Side-chain substitutions in a minibinder against a bacterial cofactor biosynthesis protein

A binder for this site has to cover exposed hydrophobic side chains while accommodating the acidic, basic and neutral polar groups scattered among them. The target is a bacterial dinitrogenase iron-molybdenum cofactor biosynthesis domain-containing protein, and the binder is a 64-residue minibinder that meets it with two helices. All structures and binding effects described here are computed, and none is an experimental measurement.

Target sequence: MKIAVTSTGKDLDSPMDPRFGRAAYILIVDTETLAFDVLDNAENVNAFKGAGIQAASMISDRHADVLLTGFCGPNAFKTLEAAQVKVAGDVSGTVREAVAAFNDGNVNWVSEPNAEGHW

Starting binder sequence: SPPPSPEQVRNIIKIGARLLQTLQRVYNKLEGEDRKFAERVIERAREDHLKVWDGVLKANAEAQ

Every substitution is made in the binder. Each trial is compared with the baseline, meaning the best design up to that point.

1. Arginine 46 to glutamate reverses a charge on helix 2, where the arginine lies against the target's Lys49, also positive. The substitution is predicted to boost binding and enters the baseline. Glu46 still touches that lysine and hydrogen bonds to the backbone of target Gly50, although binder Glu43 loses its salt bridge to the lysine. Relief of charge repulsion is the likely benefit.

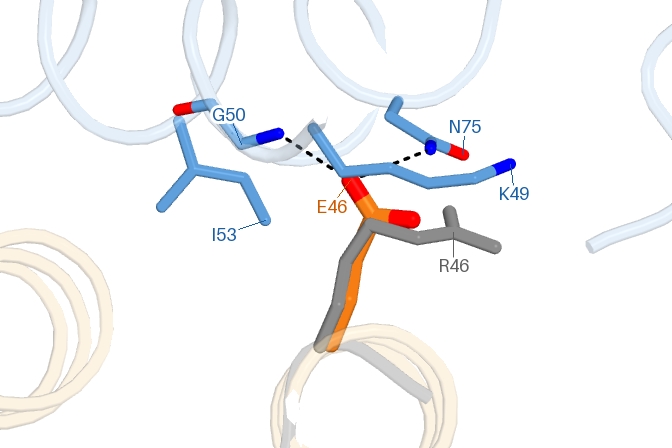
Arginine 46 to glutamate, with the old side chain in gray, the new one in orange, and target Lys49, Gly50, Ile53 and Asn75 in blue. Dashes in these pictures mark polar contacts in a single prediction; the description keeps to bonds found in a majority of the models.

2. Leucine 50 to methionine alters a helix 2 residue that rests on target Ile53 and Asn75. Computed binding goes up, and the substitution is kept. Met50 retains these partners and also reaches target Lys78. A longer, more flexible hydrophobic chain probably follows this surface better than branched leucine does.

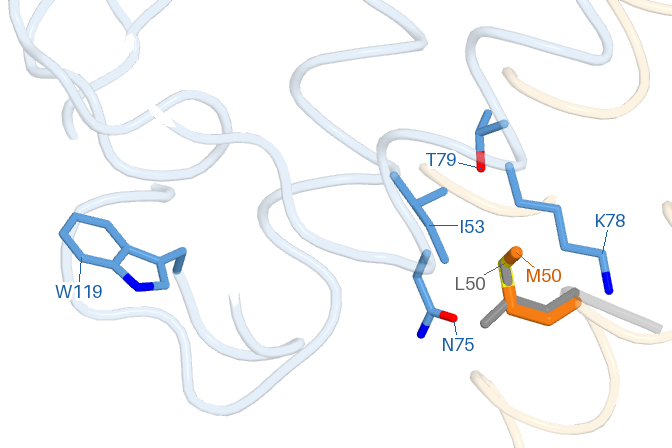
Leucine 50 to methionine, shown with target Ile53, Asn75, Lys78, Thr79 and Trp119.

3. Alanine 17 to glutamine enlarges a helix 1 residue that sits against target Gln54. This is predicted to diminish binding, so alanine stays. Gln17 touches target Ser57 as well as Gln54. The added contact does not explain the loss, but a long polar side chain may be costly to fit and strip of water here.

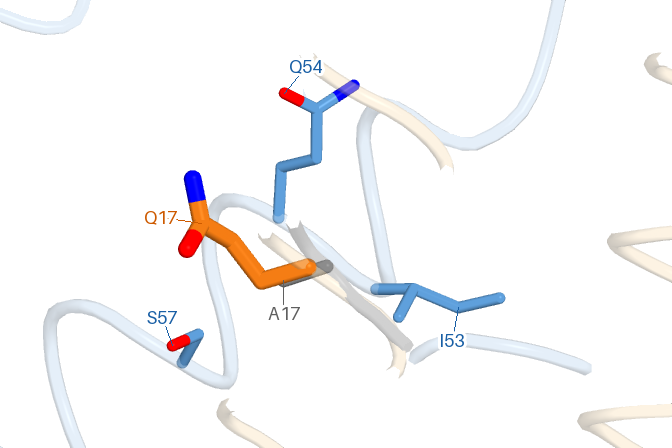
Alanine 17 to glutamine beside target Ile53, Gln54 and Ser57.

4. Asparagine 60 to arginine lengthens a side chain near the end of helix 2 that only grazes target Ala82. Computed binding goes up, and Arg60 joins the baseline. It lies against target Ala82 and Gln84 and hydrogen bonds to the Ala82 backbone. The gain plausibly comes from reaching a backbone group that asparagine is too short to engage.

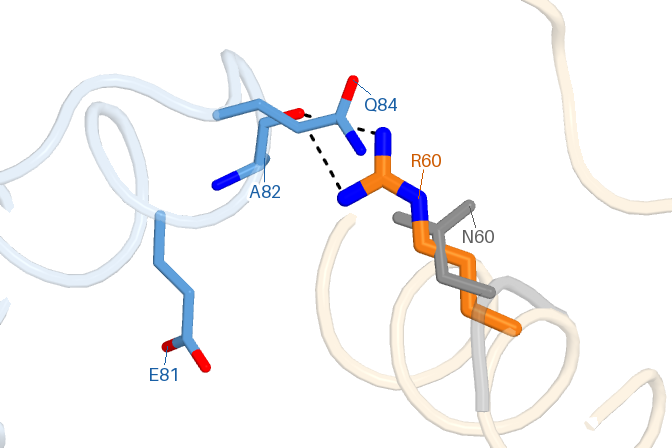
Asparagine 60 to arginine, with target Glu81, Ala82 and Gln84.

5. This trial combines glutamine 24 to tyrosine, tyrosine 27 to phenylalanine and arginine 60 to histidine. On helix 1, Gln24 touches Ala47 in a target loop and hydrogen bonds to the backbone of the adjacent Phe48, which binder Tyr27 also contacts. Arg60 engages target Ala82 and Gln84. Computed binding goes down sharply, and the baseline stands. Tyr24 meets target Lys49 and Gly50 instead, Phe27 stays on target Phe48, and His60 has no lasting contact. Losing the hydrogen bonds to the target backbone may be responsible, but no single substitution can be blamed.

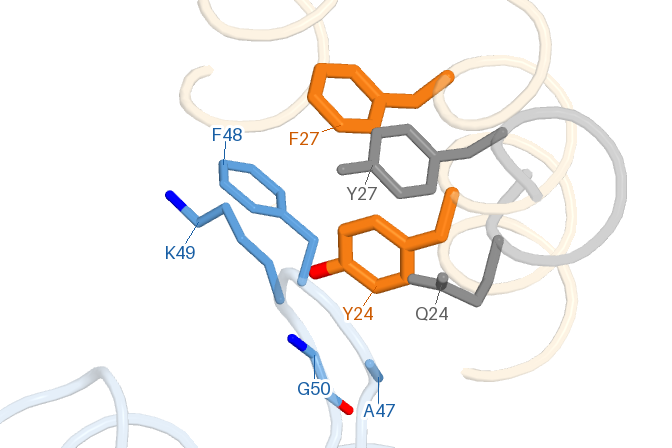
Glutamine 24 to tyrosine and tyrosine 27 to phenylalanine, with target Ala47, Phe48, Lys49 and Gly50.

6. Glutamine 24 to isoleucine, tyrosine 27 to asparagine and glutamate 46 to lysine are made together. Gln24 and Tyr27 hold target Ala47 and Phe48, while Glu46 touches target Lys49 and hydrogen bonds to Gly50 and Asn75. The set is predicted to diminish binding greatly and is dropped. Ile24 keeps only target Ala47, Asn27 finds no steady partner, and Lys46 rests on target Ile53. Binder Glu39, Ile42 and Glu43 also come away from target Phe48. Uncovering that ring and returning a positive charge to position 46 could both contribute.

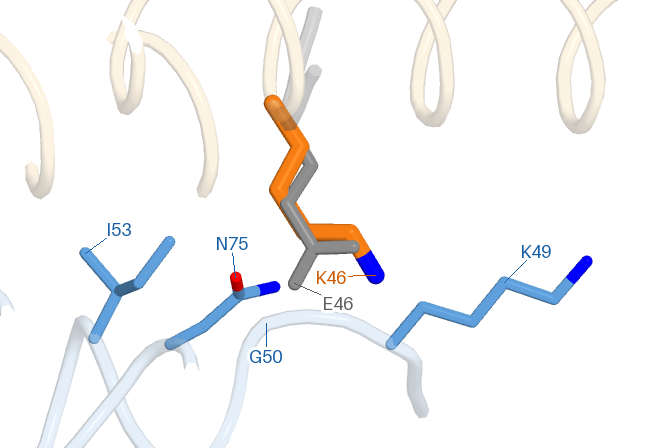
Glutamate 46 to lysine, with target Lys49, Gly50, Ile53 and Asn75.

7. Alanine 17 to glutamate places an acid where alanine touches target Gln54 and, in this baseline, hydrogen bonds to it through the binder backbone. Computed binding goes down, and alanine is retained. Glu17 contacts target Gln54 and Ser57, with a hydrogen bond to the serine. Since glutamine also fares worse, the position seems to prefer a small side chain to extra polar contacts.

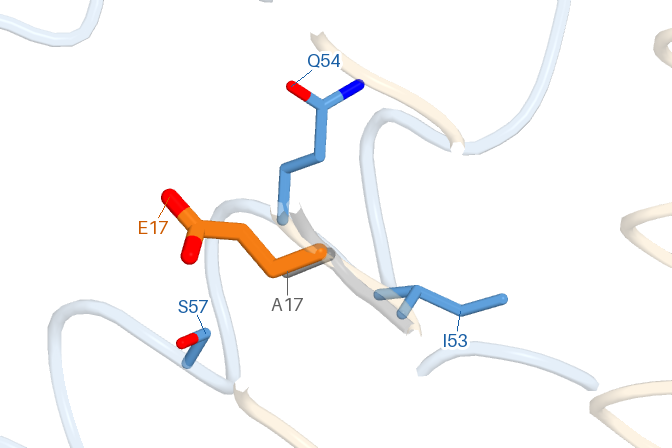
Alanine 17 to glutamate beside target Ile53, Gln54 and Ser57.

8. Glutamate 46 to threonine shortens and neutralizes the residue that meets target Lys49, Gly50 and Asn75. Predicted binding is about the same, so the baseline keeps glutamate. Thr46 merely brushes target Lys49, Ile53 and Asn75. Because the hydrogen bonds can go at little cost, the gain in trial 1 probably owes most to removing arginine.

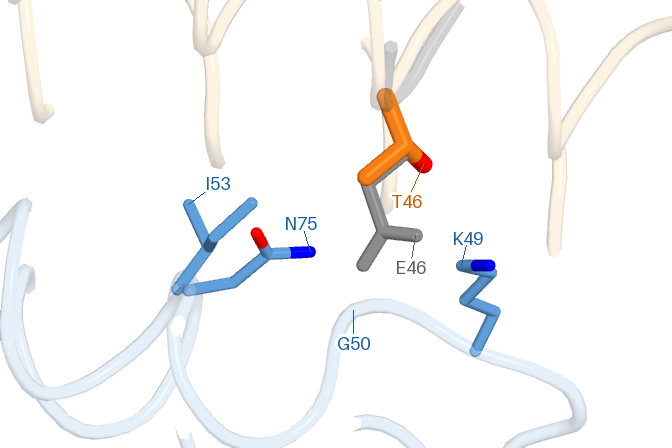
Glutamate 46 to threonine, shown with target Lys49, Gly50, Ile53 and Asn75.

9. Glycine 16 to alanine adds a methyl group at a helix 1 position with no stable target contact. Computed binding holds level, and glycine remains. Ala16 is likewise out of contact. Alanine generally suits a helix better than glycine, but neither this nor new contacts made by binder Trp53 and Asp54 brings a clear advantage.

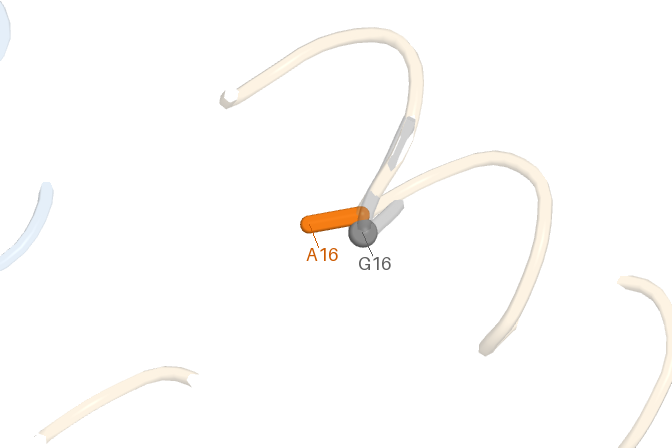
Glycine 16 to alanine, with no target residue near enough to draw.

10. Arginine 60 to tyrosine replaces the side chain that bonds to the backbone of target Ala82 and touches Gln84. Binding is predicted to stay much as it is, and the baseline is unchanged. Tyr60 reproduces both the hydrogen bond and the packing. This suggests that reach and a hydrogen bond donor matter more here than positive charge.

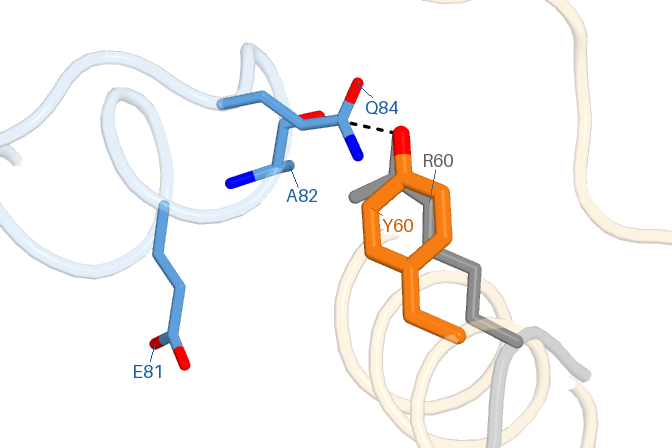
Arginine 60 to tyrosine, with target Glu81, Ala82 and Gln84.

11. Lysine 14 to asparagine changes the helix 1 residue that forms a salt bridge with target Asp61. Computed binding hardly moves, and lysine stays. Asn14 makes only glancing contact with target Ser57 and Asp61. The bridge appears to add little, as is common when water competes for a pair of charges.

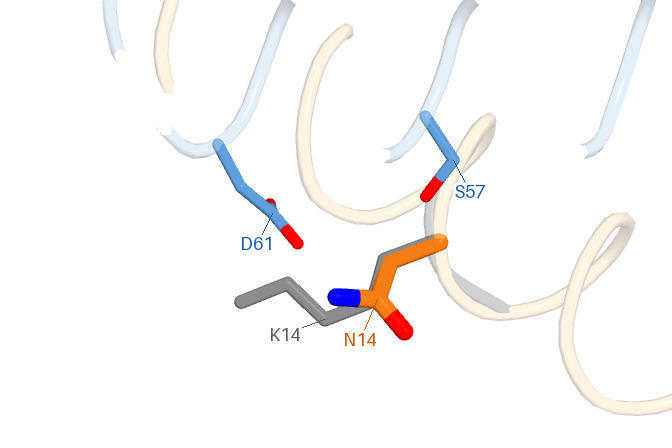
Lysine 14 to asparagine near target Ser57 and Asp61.

12. Valine 9 to leucine adds a carbon to a residue early in helix 1 that rests on target Ala82. Computed binding goes down steeply, so valine is kept. Though larger, Leu9 only skims target Ala82, Ala83 and Gln84. Binder Ile13 also loses target Ala83, and binder Ala17 loses its hydrogen bond to target Gln54. Leucine's shape may keep this end of the helix from seating closely.

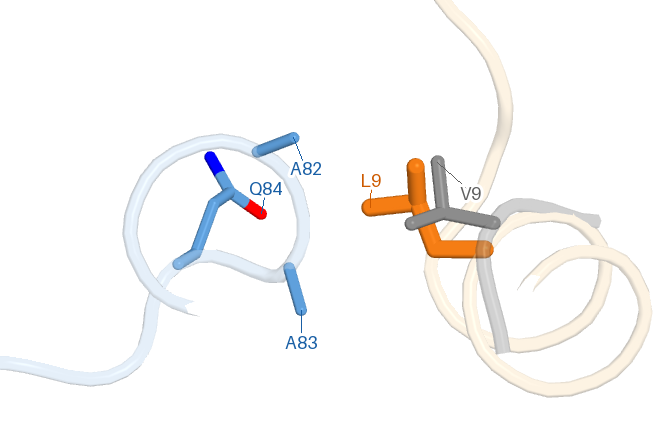
Valine 9 to leucine, with target Ala82, Ala83 and Gln84.

13. Glutamine 21 to arginine puts a positive charge on helix 1, where glutamine lightly touches target Glu43 and Gln54. No real change in binding is predicted, and the substitution is not carried forward. Arg21 packs against both, forms a salt bridge with target Glu43 and hydrogen bonds to target Asn44. The cost of ordering and dehydrating a flexible arginine may cancel these gains.

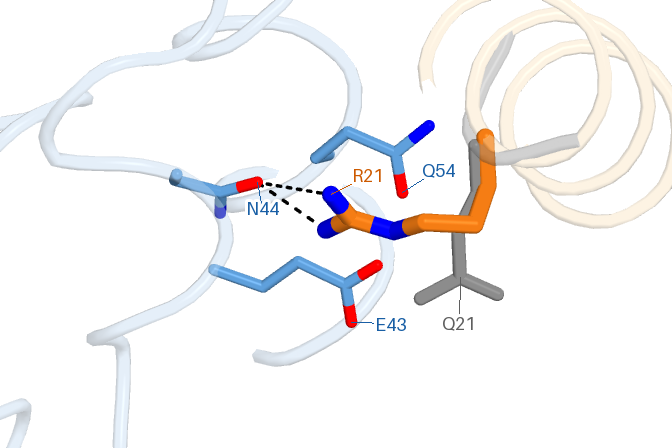
Glutamine 21 to arginine beside target Glu43, Asn44 and Gln54.

14. Methionine 50 to glutamine puts a polar side chain of similar length in place of the one lying across target Ile53, Asn75 and Lys78. This is predicted to diminish binding severely, and methionine stays. Gln50 hydrogen bonds to target Thr79 and the Asn75 backbone but gives up Ile53 and Lys78. Together with trial 2, this suggests that the position depends on broad hydrophobic packing that hydrogen bonds do not replace.

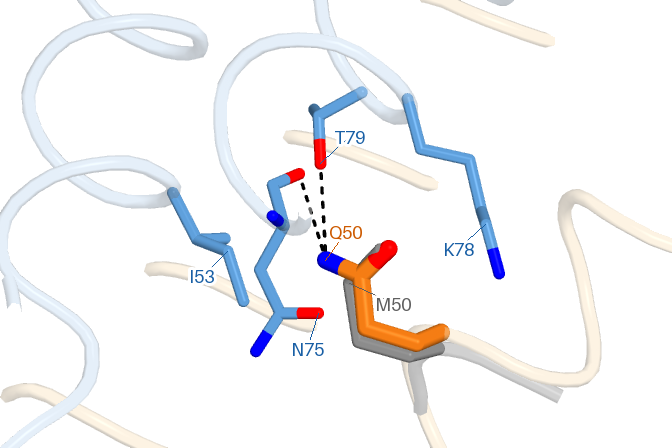
Methionine 50 to glutamine, with target Ile53, Asn75, Lys78 and Thr79.

15. Isoleucine 13 to tyrosine brings an aromatic ring to a helix 1 position set among target Ser57, Thr79 and Ala83. Computed binding goes down by a wide margin, leaving the baseline as it is. Tyr13 trades target Ala83 for Ser60, while binder Val9 and Arg10 lose their respective contacts with target Ala82 and Ser60. The ring is probably too bulky and displaces its neighbors.

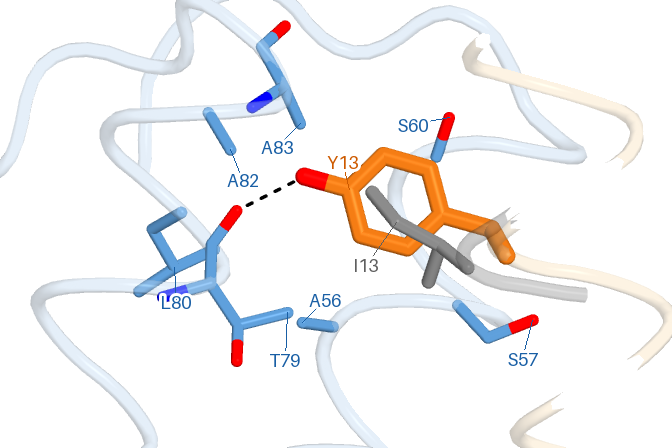
Isoleucine 13 to tyrosine among target residues including Ser57, Ser60, Thr79 and Ala83.

16. Glutamate 43 to lysine reverses the charge of a helix 2 residue that touches target Phe48 and Lys49. Predicted binding is essentially unchanged, and glutamate remains. Lys43 has no persistent target contact. It can presumably point into solvent, which would explain why a positive charge is tolerated better here than at binder position 46.

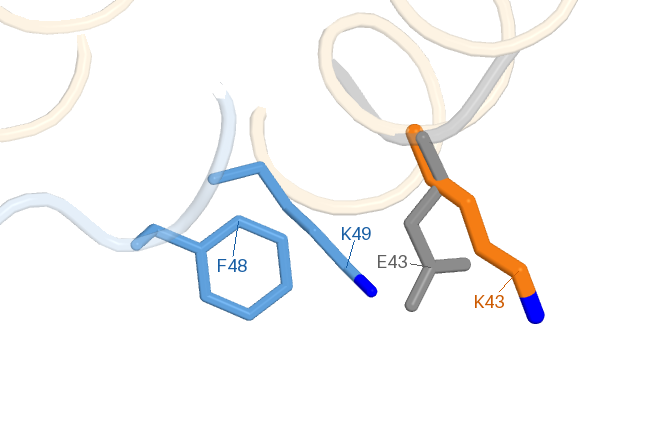
Binder glutamate 43 to lysine, with target Phe48 and Lys49.

17. This trial combines lysine 14 to arginine, glutamine 24 to methionine and tryptophan 53 to leucine. Lys14 pairs with target Asp61, Gln24 engages target Ala47 and the Phe48 backbone, and Trp53 on helix 2 lies against target Lys78 and Ala82. The combination is predicted to boost binding, and all three enter the baseline. Arg14 keeps the salt bridge, Met24 exchanges the hydrogen bond for packing along target Ala47, Phe48 and Lys49, and Leu53 settles on target Thr79. Binder Arg10 also gains a hydrogen bond to target His63. A better hydrophobic fit is a plausible cause, but the individual contributions cannot be separated.

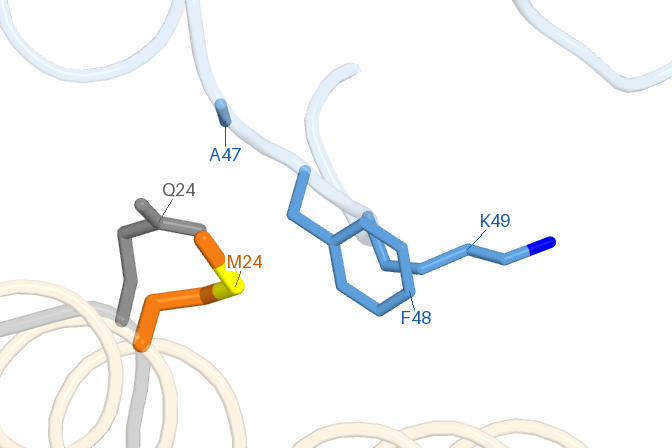
Glutamine 24 to methionine, with target Ala47, Phe48 and Lys49.

18. Glutamine 64 to asparagine shortens the binder's terminal residue, which lies in a loop without lasting target contact. Computed binding stays level, and glutamine is retained. Asn64 finds no partner either, so the tail probably contributes little.

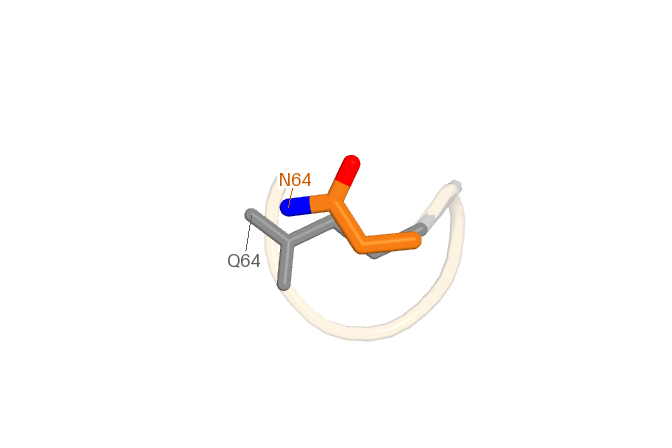
Glutamine 64 to asparagine, with no target residue close enough to show.

19. Arginine 60 to glutamine removes the charge from a residue that now hydrogen bonds to the backbone of target Glu81 and Ala82 and touches Gln84. Predicted binding is about equal, so arginine stays. Gln60 keeps only the bond to target Ala82. Arginine, tyrosine and glutamine share this bond, whereas asparagine and histidine lack it, making it the likeliest useful feature of the position.

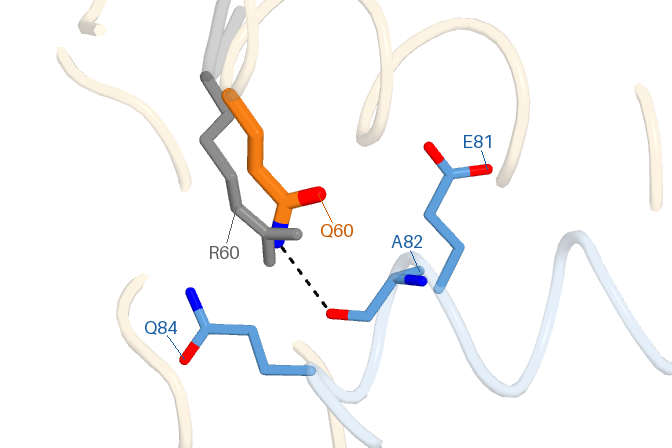
Arginine 60 to glutamine beside target Glu81, Ala82 and Gln84.

The best design overall is the baseline set in trial 17, which is predicted to bind far better than the start. It carries lysine 14 to arginine, glutamine 24 to methionine, arginine 46 to glutamate, leucine 50 to methionine, tryptophan 53 to leucine and asparagine 60 to arginine.

Final binder sequence: SPPPSPEQVRNIIRIGARLLQTLMRVYNKLEGEDRKFAERVIERAEEDHMKVLDGVLKARAEAQ

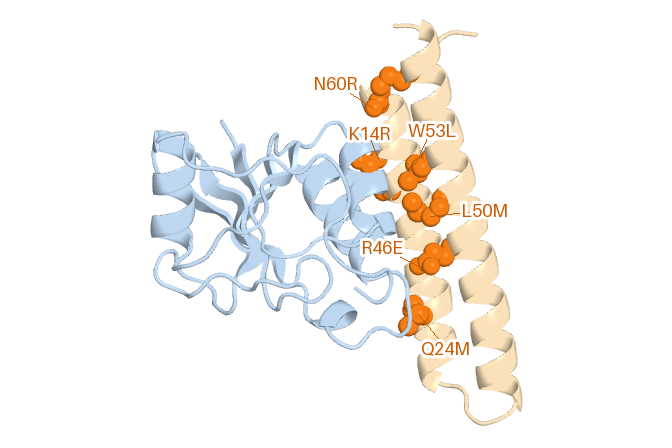
The whole final complex, with the target in pale blue, the binder in pale orange and the side chains that differ from the start as orange spheres.

Against this target, the predictions favor closely fitted hydrophobic side chains. On helix 1, that means compact Val9 and Ile13 against the target patch around Thr79, Ala82 and Ala83, and a small Ala17 beside target Gln54. On helix 2, flexible Met50 spans target Ile53, Asn75 and Lys78. The favored design also covers target Phe48 with binder Met24, Tyr27 and Ile42, and sets binder Leu53 on target Thr79, although positions 24, 27 and 53 are varied only in combinations and position 42 not at all.

Among the binder's polar positions, the predictions favor an acidic or neutral residue at 46, next to target Lys49, and a donor at 60 long enough to reach the backbone of target Ala82. Binder positions 14, 16, 21, 43 and 64 tolerate the substitutions tried. The things to avoid are extra bulk at 9 or 13, long polar side chains at 17, a polar replacement at 50 and a positive charge at 46.